The target is an AlpA family transcriptional regulator from the Terrabacteria group.

Target sequence: MTTSALRPALTAVDIGERLSLNRTSVYRLFSRKNHPLPHVRTGDTGVRVQADTFERWLREEEQMSVGATTSRRRA

Starting nanobody, numbered sequentially along the chain: QVQLQESGGGLVQAGGSLRLSCAASGSILDDDFVTWYRQAPGKQREWVATMIGKRSKRYASSVEGRFTLSRDNAKNTVYLQMNSLKPEDTAVYYCNLRDDDGDYWGQGTQVTVSS

In silico complex, binder last:
Amino acid sequence: MTTSALRPALTAVDIGERLSLNRTSVYRLFSRKNHPLPHVRTGDTGVRVQADTFERWLREEEQMSVGATTSRRRA
Amino acid sequence: QVQLQESGGGLVQAGGSLRLSCAASGSILDDDFVTWYRQAPGKQREWVATMIGKRSKRYASSVEGRFTLSRDNAKNTVYLQMNSLKPEDTAVYYCNLRDDDGDYWGQGTQVTVSS
Repeated sequence: MTTSALRPALTAVDIGERLSLNRTSVYRLFSRKNHPLPHVRTGDTGVRVQADTFERWLREEEQMSVGATTSRRRA
Repeated sequence: QVQLQESGGGLVQAGGSLRLSCAASGSILDDDFVTWYRQAPGKQREWVATMIGKRSKRYASSVEGRFTLSRDNAKNTVYLQMNSLKPEDTAVYYCNLRDDDGDYWGQGTQVTVSS
């Protein structure tokens, strides 16, 4: 039996406050083709993102072009 | 098609300051990520700082407190203010913009900090 996470999930409002974005911009992070923010839709209550998922997503965005991702690869 | 142009690099003595600019040919949206990377000779490219929106800014621990991001949306430009520069800050600095489906790079600007 795995223990379910007891930490509160972030709403779109919570994410907007953390990133200083309005609601429209937050929803564009959910739907972007380029590294979309993982989320779960809840029926009547909207969208939820686990706090650990949000922090990981931010770090992934920062690190996407560190090291071996350069387009100037030398064979 | 967004084009980026970095400027503001140069030679400066340790303790000095420089301001780098990253000018975009189109609008920078609030949900675009704008990131500065740097690469010194013989080293891997490293993350320096990332901005999303007008106020969400994150910095590498090696530069936090010395470097400051800002943006001017009317000019489609992001700035990196670099204070208290050290010789280990010497590198080519690259600006990157990631929007909904694109990944755009400038050509880089050289920063050289003499001791």

All structures and effects on binding described here are a model's predictions, presumably reasonable but not measured.

## Gln31 and Ala100

With glutamine in place of Asp31 in CDR1 and alanine in place of Asp100 in CDR3, the nanobody is predicted to bind better. Gln31 trades a salt bridge with the target's Arg28 for a hydrogen bond to Ser25, still resting against Ser25, Arg28 and Leu29. Ala100 loses a side-chain hydrogen bond but keeps the backbone pairing with the target's Lys33 and Asn34. Either substitution could be responsible. This variant becomes the template, the best design so far, on which the next is built and against which it is judged.

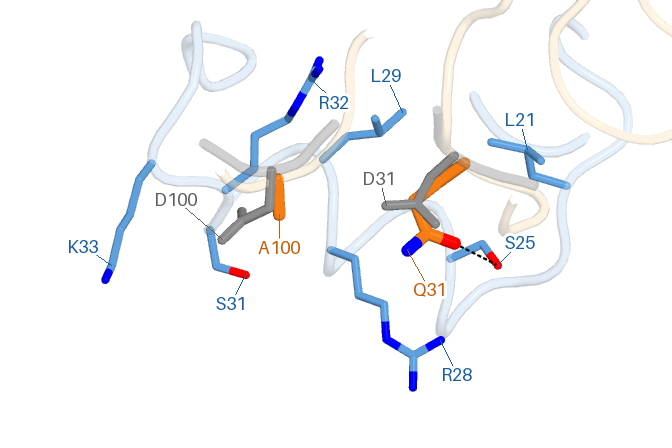
Gln31 and Ala100 near the target's Ser25, Arg28, Arg32 and Lys33, with old side chains gray, new ones orange and target residues blue. Each close-up shows one of several predicted models, with close polar atoms joined by dashes; the text goes by what most predictions agree on, which may be fewer bonds.

## Glu31 and Gln98

Glutamate in place of Gln31, with glutamine in place of Arg98 in CDR3, is predicted to diminish binding sharply. The variant cannot be placed reliably on the target, so its contacts are unknown. In the template, Arg98 forms a salt bridge with the target's Glu61, hydrogen-bonds to Asn34 and lies against Met64. Losing its charge and reach is a plausible cause, though Glu31 may contribute.

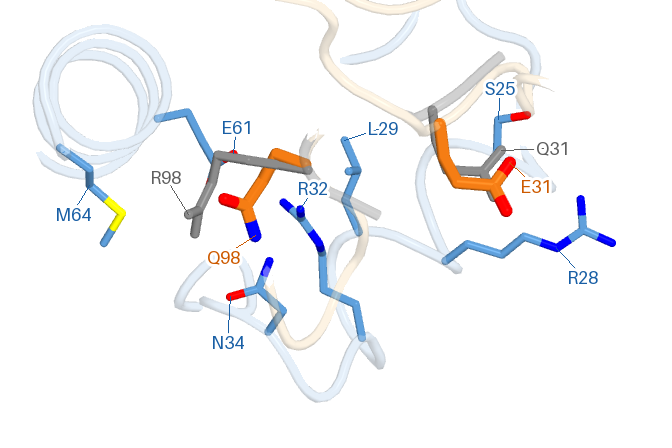
Glu31 and Gln98, laid onto the template's pose, near the target's Ser25, Arg28, Asn34 and Glu61.

## Thr99 and Pro102

A variant with threonine in place of Asp99 and proline in place of Gly102, both in CDR3, is predicted to bind worse. Thr99 preserves the backbone hydrogen bonds to the target's Arg32 and Asn34, but the one from residue 102 to Asn34 disappears. Proline, which restricts the backbone and has no amide hydrogen, is the likelier cause.

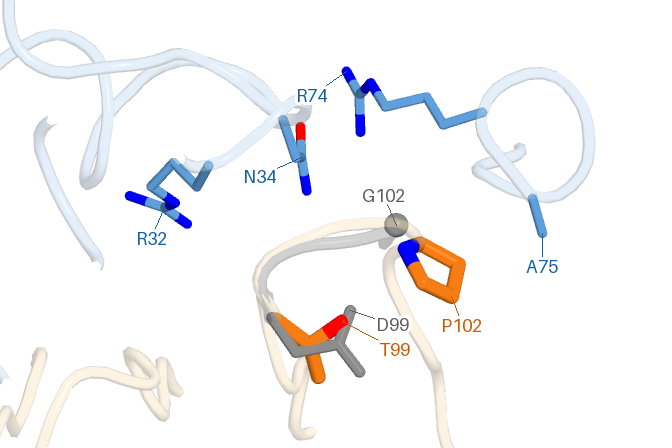
Thr99 and Pro102 beside the target's Arg32 and Asn34.

## Tyr33 and His35

Tyrosine in place of Phe33 and histidine in place of Thr35, both in CDR1, give a variant predicted to bind much worse. Tyr33 keeps the ring's contacts with the target's Trp57 and Glu61 but loses Leu58. His35 hydrogen-bonds to Glu61, where threonine made no lasting contact, yet the pose shifts and the binder's Arg98 lets go of the target's Asn34. The added bulk and polarity may crowd this site.

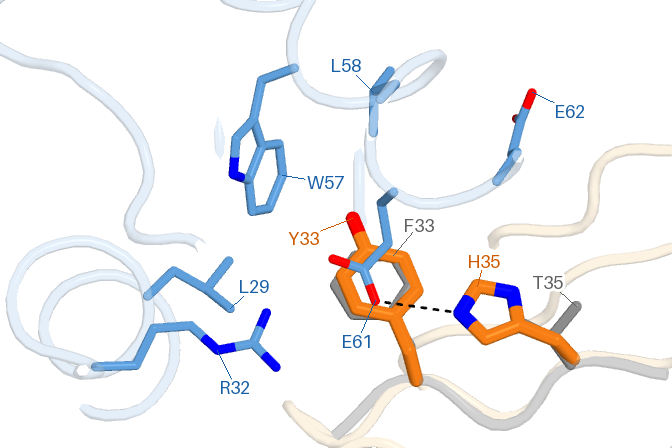
Tyr33 and His35 near the target's Trp57, Leu58 and Glu61.

## Gly33

On its own, glycine in place of Phe33 is predicted to diminish binding greatly. No dependable arrangement of the complex emerges. The template's phenyl ring covers the target's Trp57, Leu58 and Glu61, and removing it presumably leaves a largely hydrophobic patch unfilled while making CDR1 more flexible.

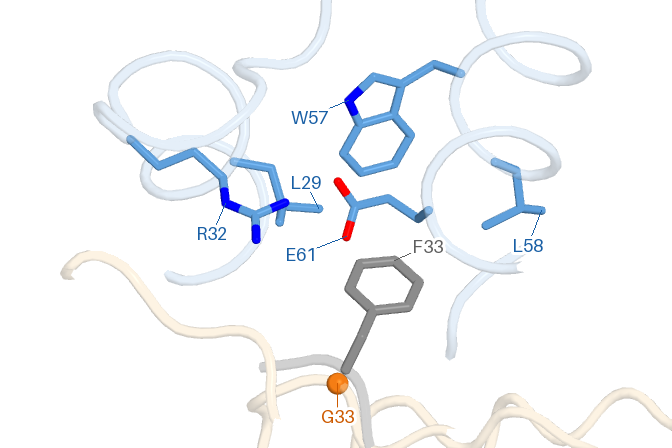
Gly33, laid onto the template's pose, opposite the target's Trp57, Leu58 and Glu61.

## Thr31 and Val56

With threonine in place of Gln31 and valine in place of Ser56 in CDR2, the nanobody is predicted to bind worse. The shorter Thr31 still meets the target's Ser25 and Leu29, but loses the hydrogen bond to Ser25 and the contact with Arg28. Val56, like serine, reaches only the target's Leu19, and the binder's Ile52 slips off the target's Leu21. The losses suggest that length matters at position 31, although valine may share the cost.

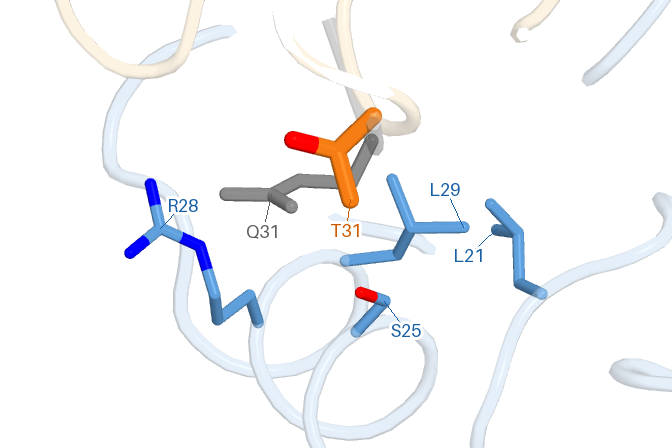
Thr31 beside the target's Ser25, Arg28 and Leu29.

## Trp56 and Asn100

Tryptophan in place of Ser56, together with asparagine in place of Ala100, is predicted to boost binding. The broad indole ring spans the target's Leu19 and Leu58, where serine touched only Leu19. Asn100 gives up alanine's contact with the target's Arg32, but keeps the backbone pairing and adds a hydrogen bond to the Lys33 backbone. Both burying leucine surface and satisfying a backbone polar group could help. The two substitutions pass into the template.

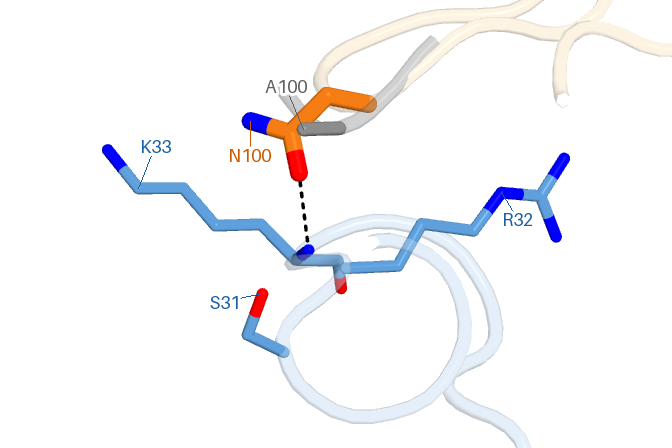
Asn100 beside the target's Ser31, Arg32 and Lys33.

## Lys98

Lysine in place of Arg98 is predicted to leave binding about the same. It stays against the target's Met64 and hydrogen-bonds to Ser65, but loses arginine's salt bridge with Glu61 and hydrogen bonds with Asn34 and Arg32. Those particular bonds seem dispensable when a long, positive side chain remains, perhaps because repulsion from the target's Arg32 also eases. The template keeps arginine.

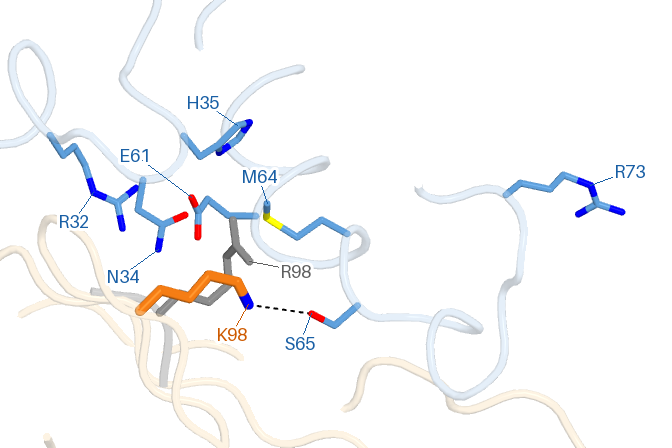
Lys98 near the target's Asn34, Glu61, Met64 and Ser65.

## Asp56 and Tyr99

A variant carrying aspartate in place of Trp56 and tyrosine in place of Asp99 is predicted to bind far worse. Asp56 gains a salt bridge with the target's Arg18 and still touches Leu19, but cannot reach Leu58. Tyr99 merely grazes the target, and residues 99 and 102 both lose their backbone hydrogen bonds to its Asn34. The new ion pair apparently cannot offset the combined losses in CDR2 and CDR3.

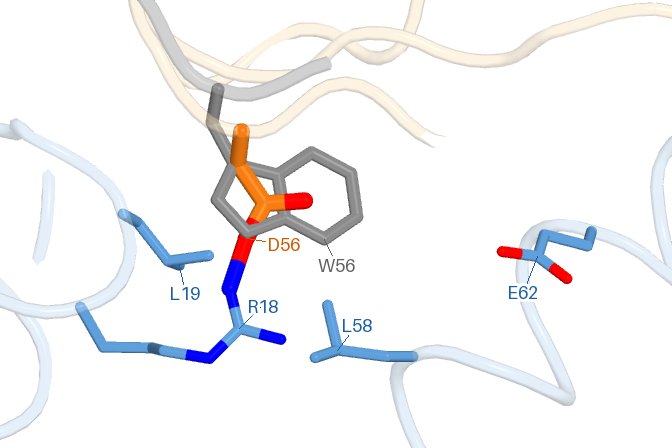
Asp56 near the target's Arg18, Leu19 and Leu58.

## Gly56 and Pro103

Glycine in place of Trp56, with proline in place of Asp103 in CDR3, is predicted to diminish binding. Gly56 leaves the target's Leu19 and Leu58 largely uncovered, and the binder's Arg55 loses the target's Ser20. Residue 103 has little contact in either form, but the binder's Asp99 and Gly102 no longer bond to the target's Asn34. Proline may distort the loop, compounding the loss of the ring.

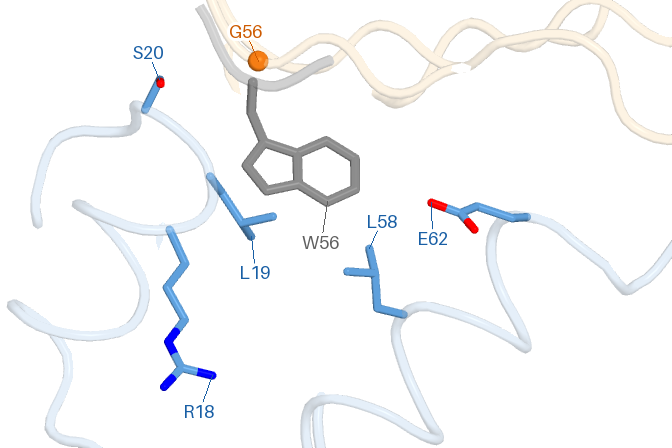
Gly56 opposite the target's Leu19, Ser20 and Leu58.

## Tyr100

With tyrosine in place of Asn100, the nanobody is predicted to bind about as well as the template. The ring lies along the target's Arg32 and Lys33, replacing asparagine's side-chain hydrogen bond, while the backbone pairing with Lys33 and Asn34 persists. This position seems to work mainly through its backbone. Asparagine stays.

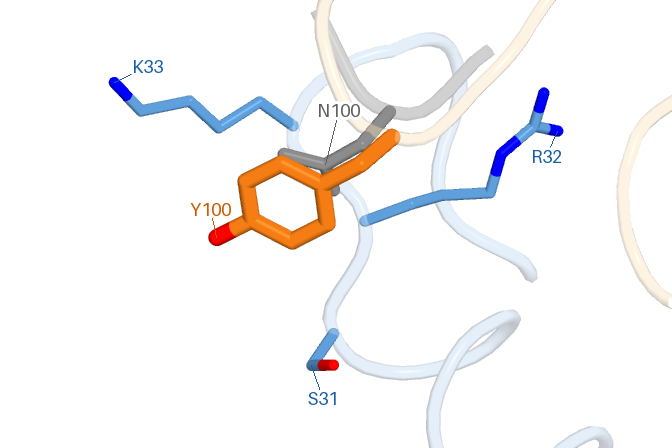
Tyr100 alongside the target's Arg32 and Lys33.

## Tyr99 and Trp102

Tyrosine in place of Asp99 and tryptophan in place of Gly102 are together predicted to diminish binding severely. Neither ring finds a firm seat, both positions lose their backbone bonds to the target's Asn34, and Asn100 loses its pairing with the target's Lys33 and Asn34. The binder's Asp101 picks up hydrogen bonds to that stretch, evidently without compensating. One or both bulky residues probably reshape CDR3.

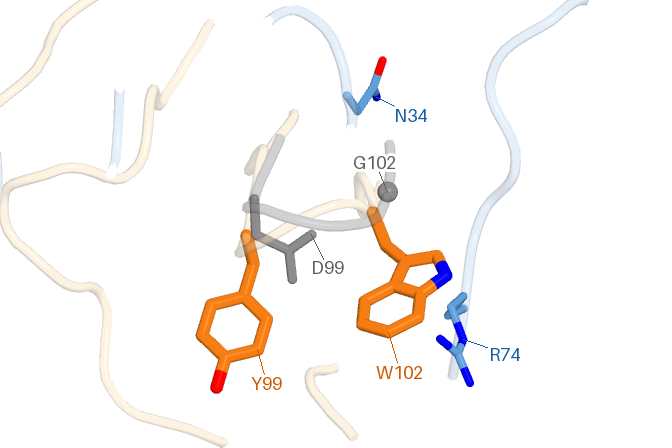
Tyr99 and Trp102 with the target's Asn34 and Arg74.

## Asp100

Aspartate in place of Asn100 is predicted to make little difference to binding. It exchanges the side-chain hydrogen bond to the target's Lys33 for a salt bridge with Arg28 and contact with Arg32, leaving the backbone pairing intact. The salt bridge may repay only the lost bond and the cost of stripping water from the charges. The template is unchanged.

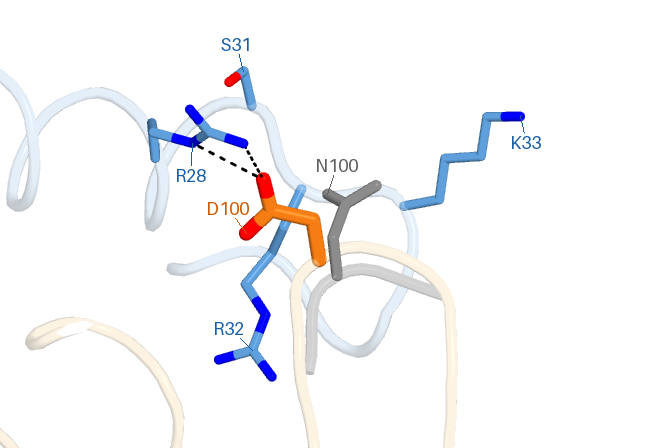
Asp100 near the target's Arg28, Arg32 and Lys33.

## Pro100

With proline in place of Asn100, the variant is predicted to bind much worse. Asparagine's side-chain hydrogen bond is gone, and the binder's Gln31 loses the target's Leu29, but backbone bonds to the target's Lys33 and Asn34 still appear. The contacts hardly explain so large a drop. Proline's rigid ring and missing amide hydrogen may strain a pairing that tyrosine and aspartate both support.

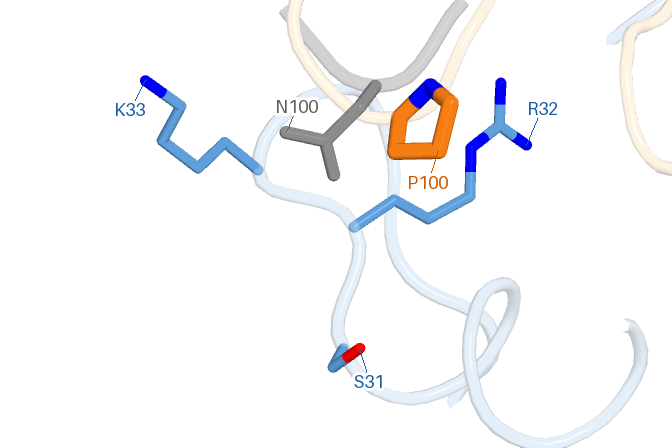
Pro100 beside the target's Arg32 and Lys33.

## Ile33

Isoleucine in place of Phe33 is predicted to boost binding. It keeps the contacts with the target's Trp57 and Glu61 and gives up Arg32 and Leu58, while the binder's Arg58 gains a salt bridge with the target's Glu55. Less contact at position 33 does not itself explain the gain. A compact hydrophobic side chain may let the surfaces settle together, supplying the bulk that glycine lacks without the crowding of an aromatic ring. Ile33 joins the template.

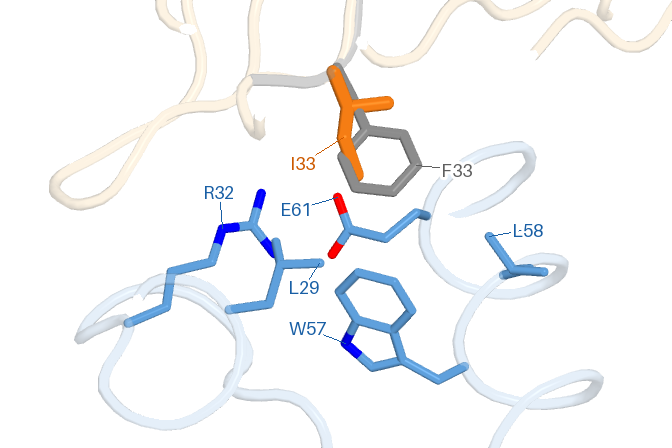
Ile33 near the target's Trp57, Leu58 and Glu61.

## His58

A variant with histidine in place of Arg58 in CDR2 is predicted to bind no better or worse. Arginine forms salt bridges with the target's Glu55 and Glu62 but lies close to the like-charged Arg59. Histidine simply rests against Glu62 and hydrogen-bonds to it, so lost attraction and relieved repulsion may cancel. The template retains arginine.

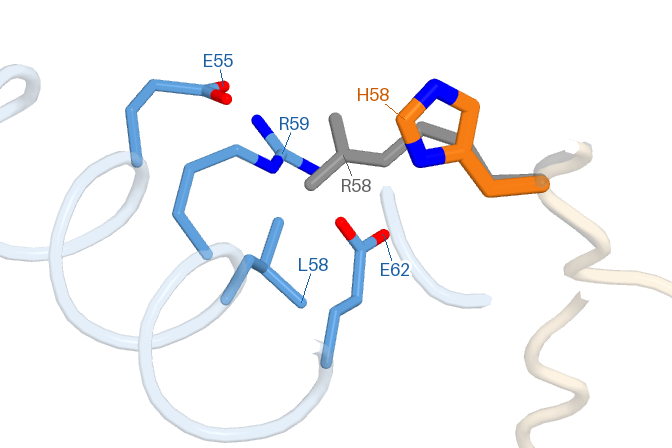
His58 near the target's Glu55, Arg59 and Glu62.

## Ala29 and Asp100

Alanine in place of Leu29 in CDR1, with aspartate in place of Asn100, is predicted to leave binding essentially unchanged. The leucine only brushes the target's Arg28, so shortening it removes little. Asp100 again forms a salt bridge with Arg28 and keeps its backbone pairing with the target. Neither substitution is carried forward.

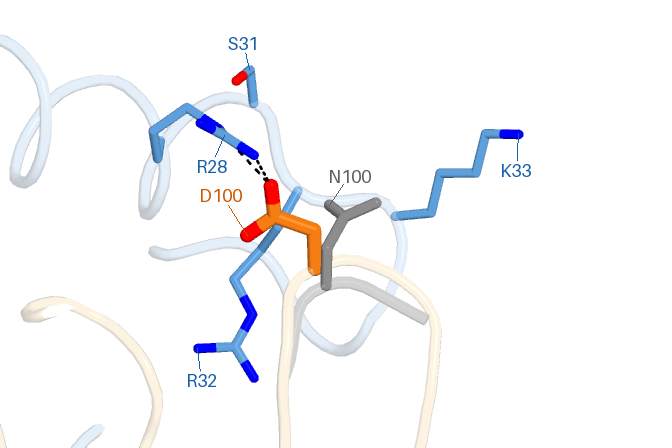
Asp100 with the target's Arg28, Arg32 and Lys33.

## Lys55 and His58

With lysine in place of Arg55 in CDR2 and histidine in place of Arg58, the nanobody is predicted to bind much as before. Lys55 touches the target's Ser20 as arginine does, and His58 again trades salt bridges for a hydrogen bond to the target's Glu62. Both appear to be even exchanges, and the template stands.

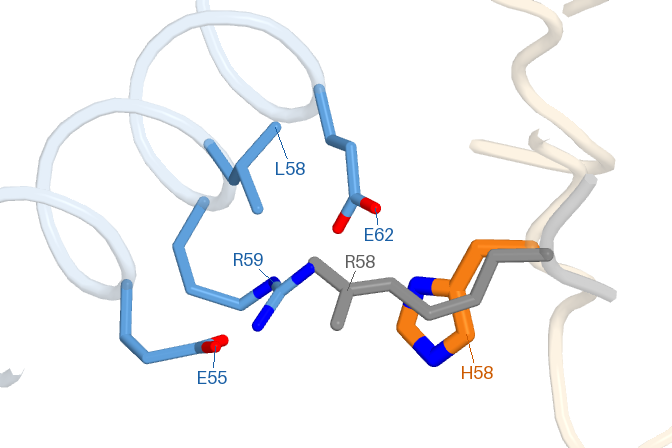
His58 beside the target's Glu55, Arg59 and Glu62.

## Lys55

Lysine in place of Arg55, taken alone, is predicted to have no appreciable effect on binding. Either side chain leans on the target's Ser20 without a hydrogen bond or salt bridge, so arginine's guanidinium group seems to offer nothing special here. The substitution is not kept.

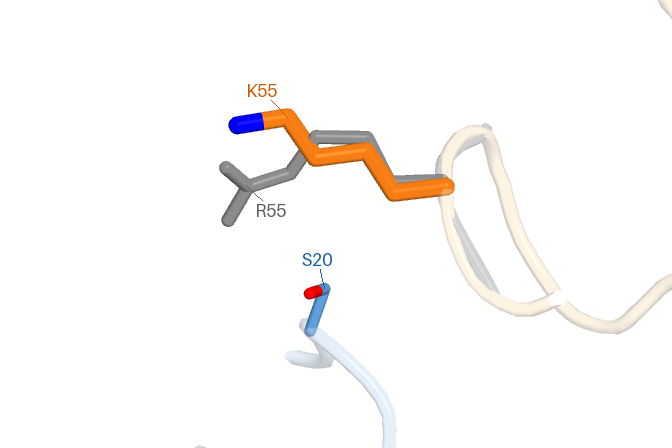
Lys55 next to the target's Ser20.

## The design and its target

The best design overall carries Gln31, Ile33, Trp56 and Asn100. It is predicted to bind far better than the starting nanobody, and its interface is modelled with confidence.

Final sequence: QVQLQESGGGLVQAGGSLRLSCAASGSILDQDIVTWYRQAPGKQREWVATMIGKRWKRYASSVEGRFTLSRDNAKNTVYLQMNSLKPEDTAVYYCNLRDNDGDYWGQGTQVTVSS

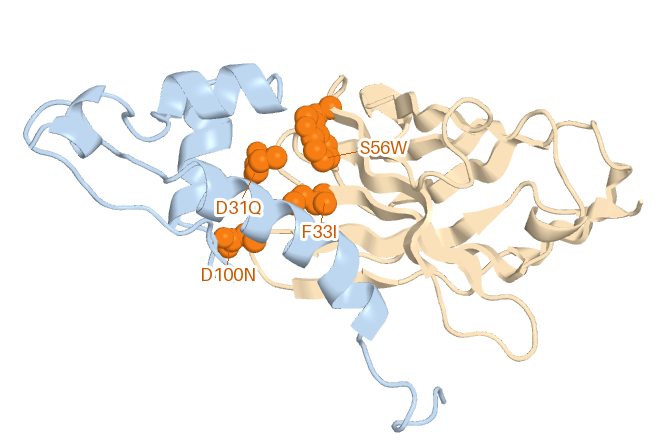
The final complex, with the target pale blue, the binder pale orange and side chains that differ from the start shown as orange spheres.

The predictions favor a binder that covers the target's hydrophobic helix surfaces and pairs with the backbone of its Lys33–Asn34 loop. At binder position 33, isoleucine against the target's Trp57 and Glu61 does better than phenylalanine, and glycine does very poorly. Tryptophan at 56, spanning the target's Leu19 and Leu58, and glutamine at 31, reaching its Ser25, are also favored, though neither was tested alone.

In CDR3, the predictions favor preserving the backbone hydrogen bonds of residues 99 to 102. Position 100 accepts asparagine, aspartate or tyrosine, but not proline. Variants that include proline at 102 or 103, or large aromatics at 99 or 102, all fare worse, so Asp99 and Gly102 are best left in place. Position 98 appears to suit a long, positive side chain near the target's Glu61 and Met64.

Position 55 accepts arginine or lysine, and 58 arginine or histidine. Framework residues Tyr37, Trp47 and Trp105 meet the target's Glu62, Ser65 and Val66 and remain untested. Overall, the predictions reward hydrophobic fit and an undisturbed CDR3 backbone more consistently than added salt bridges.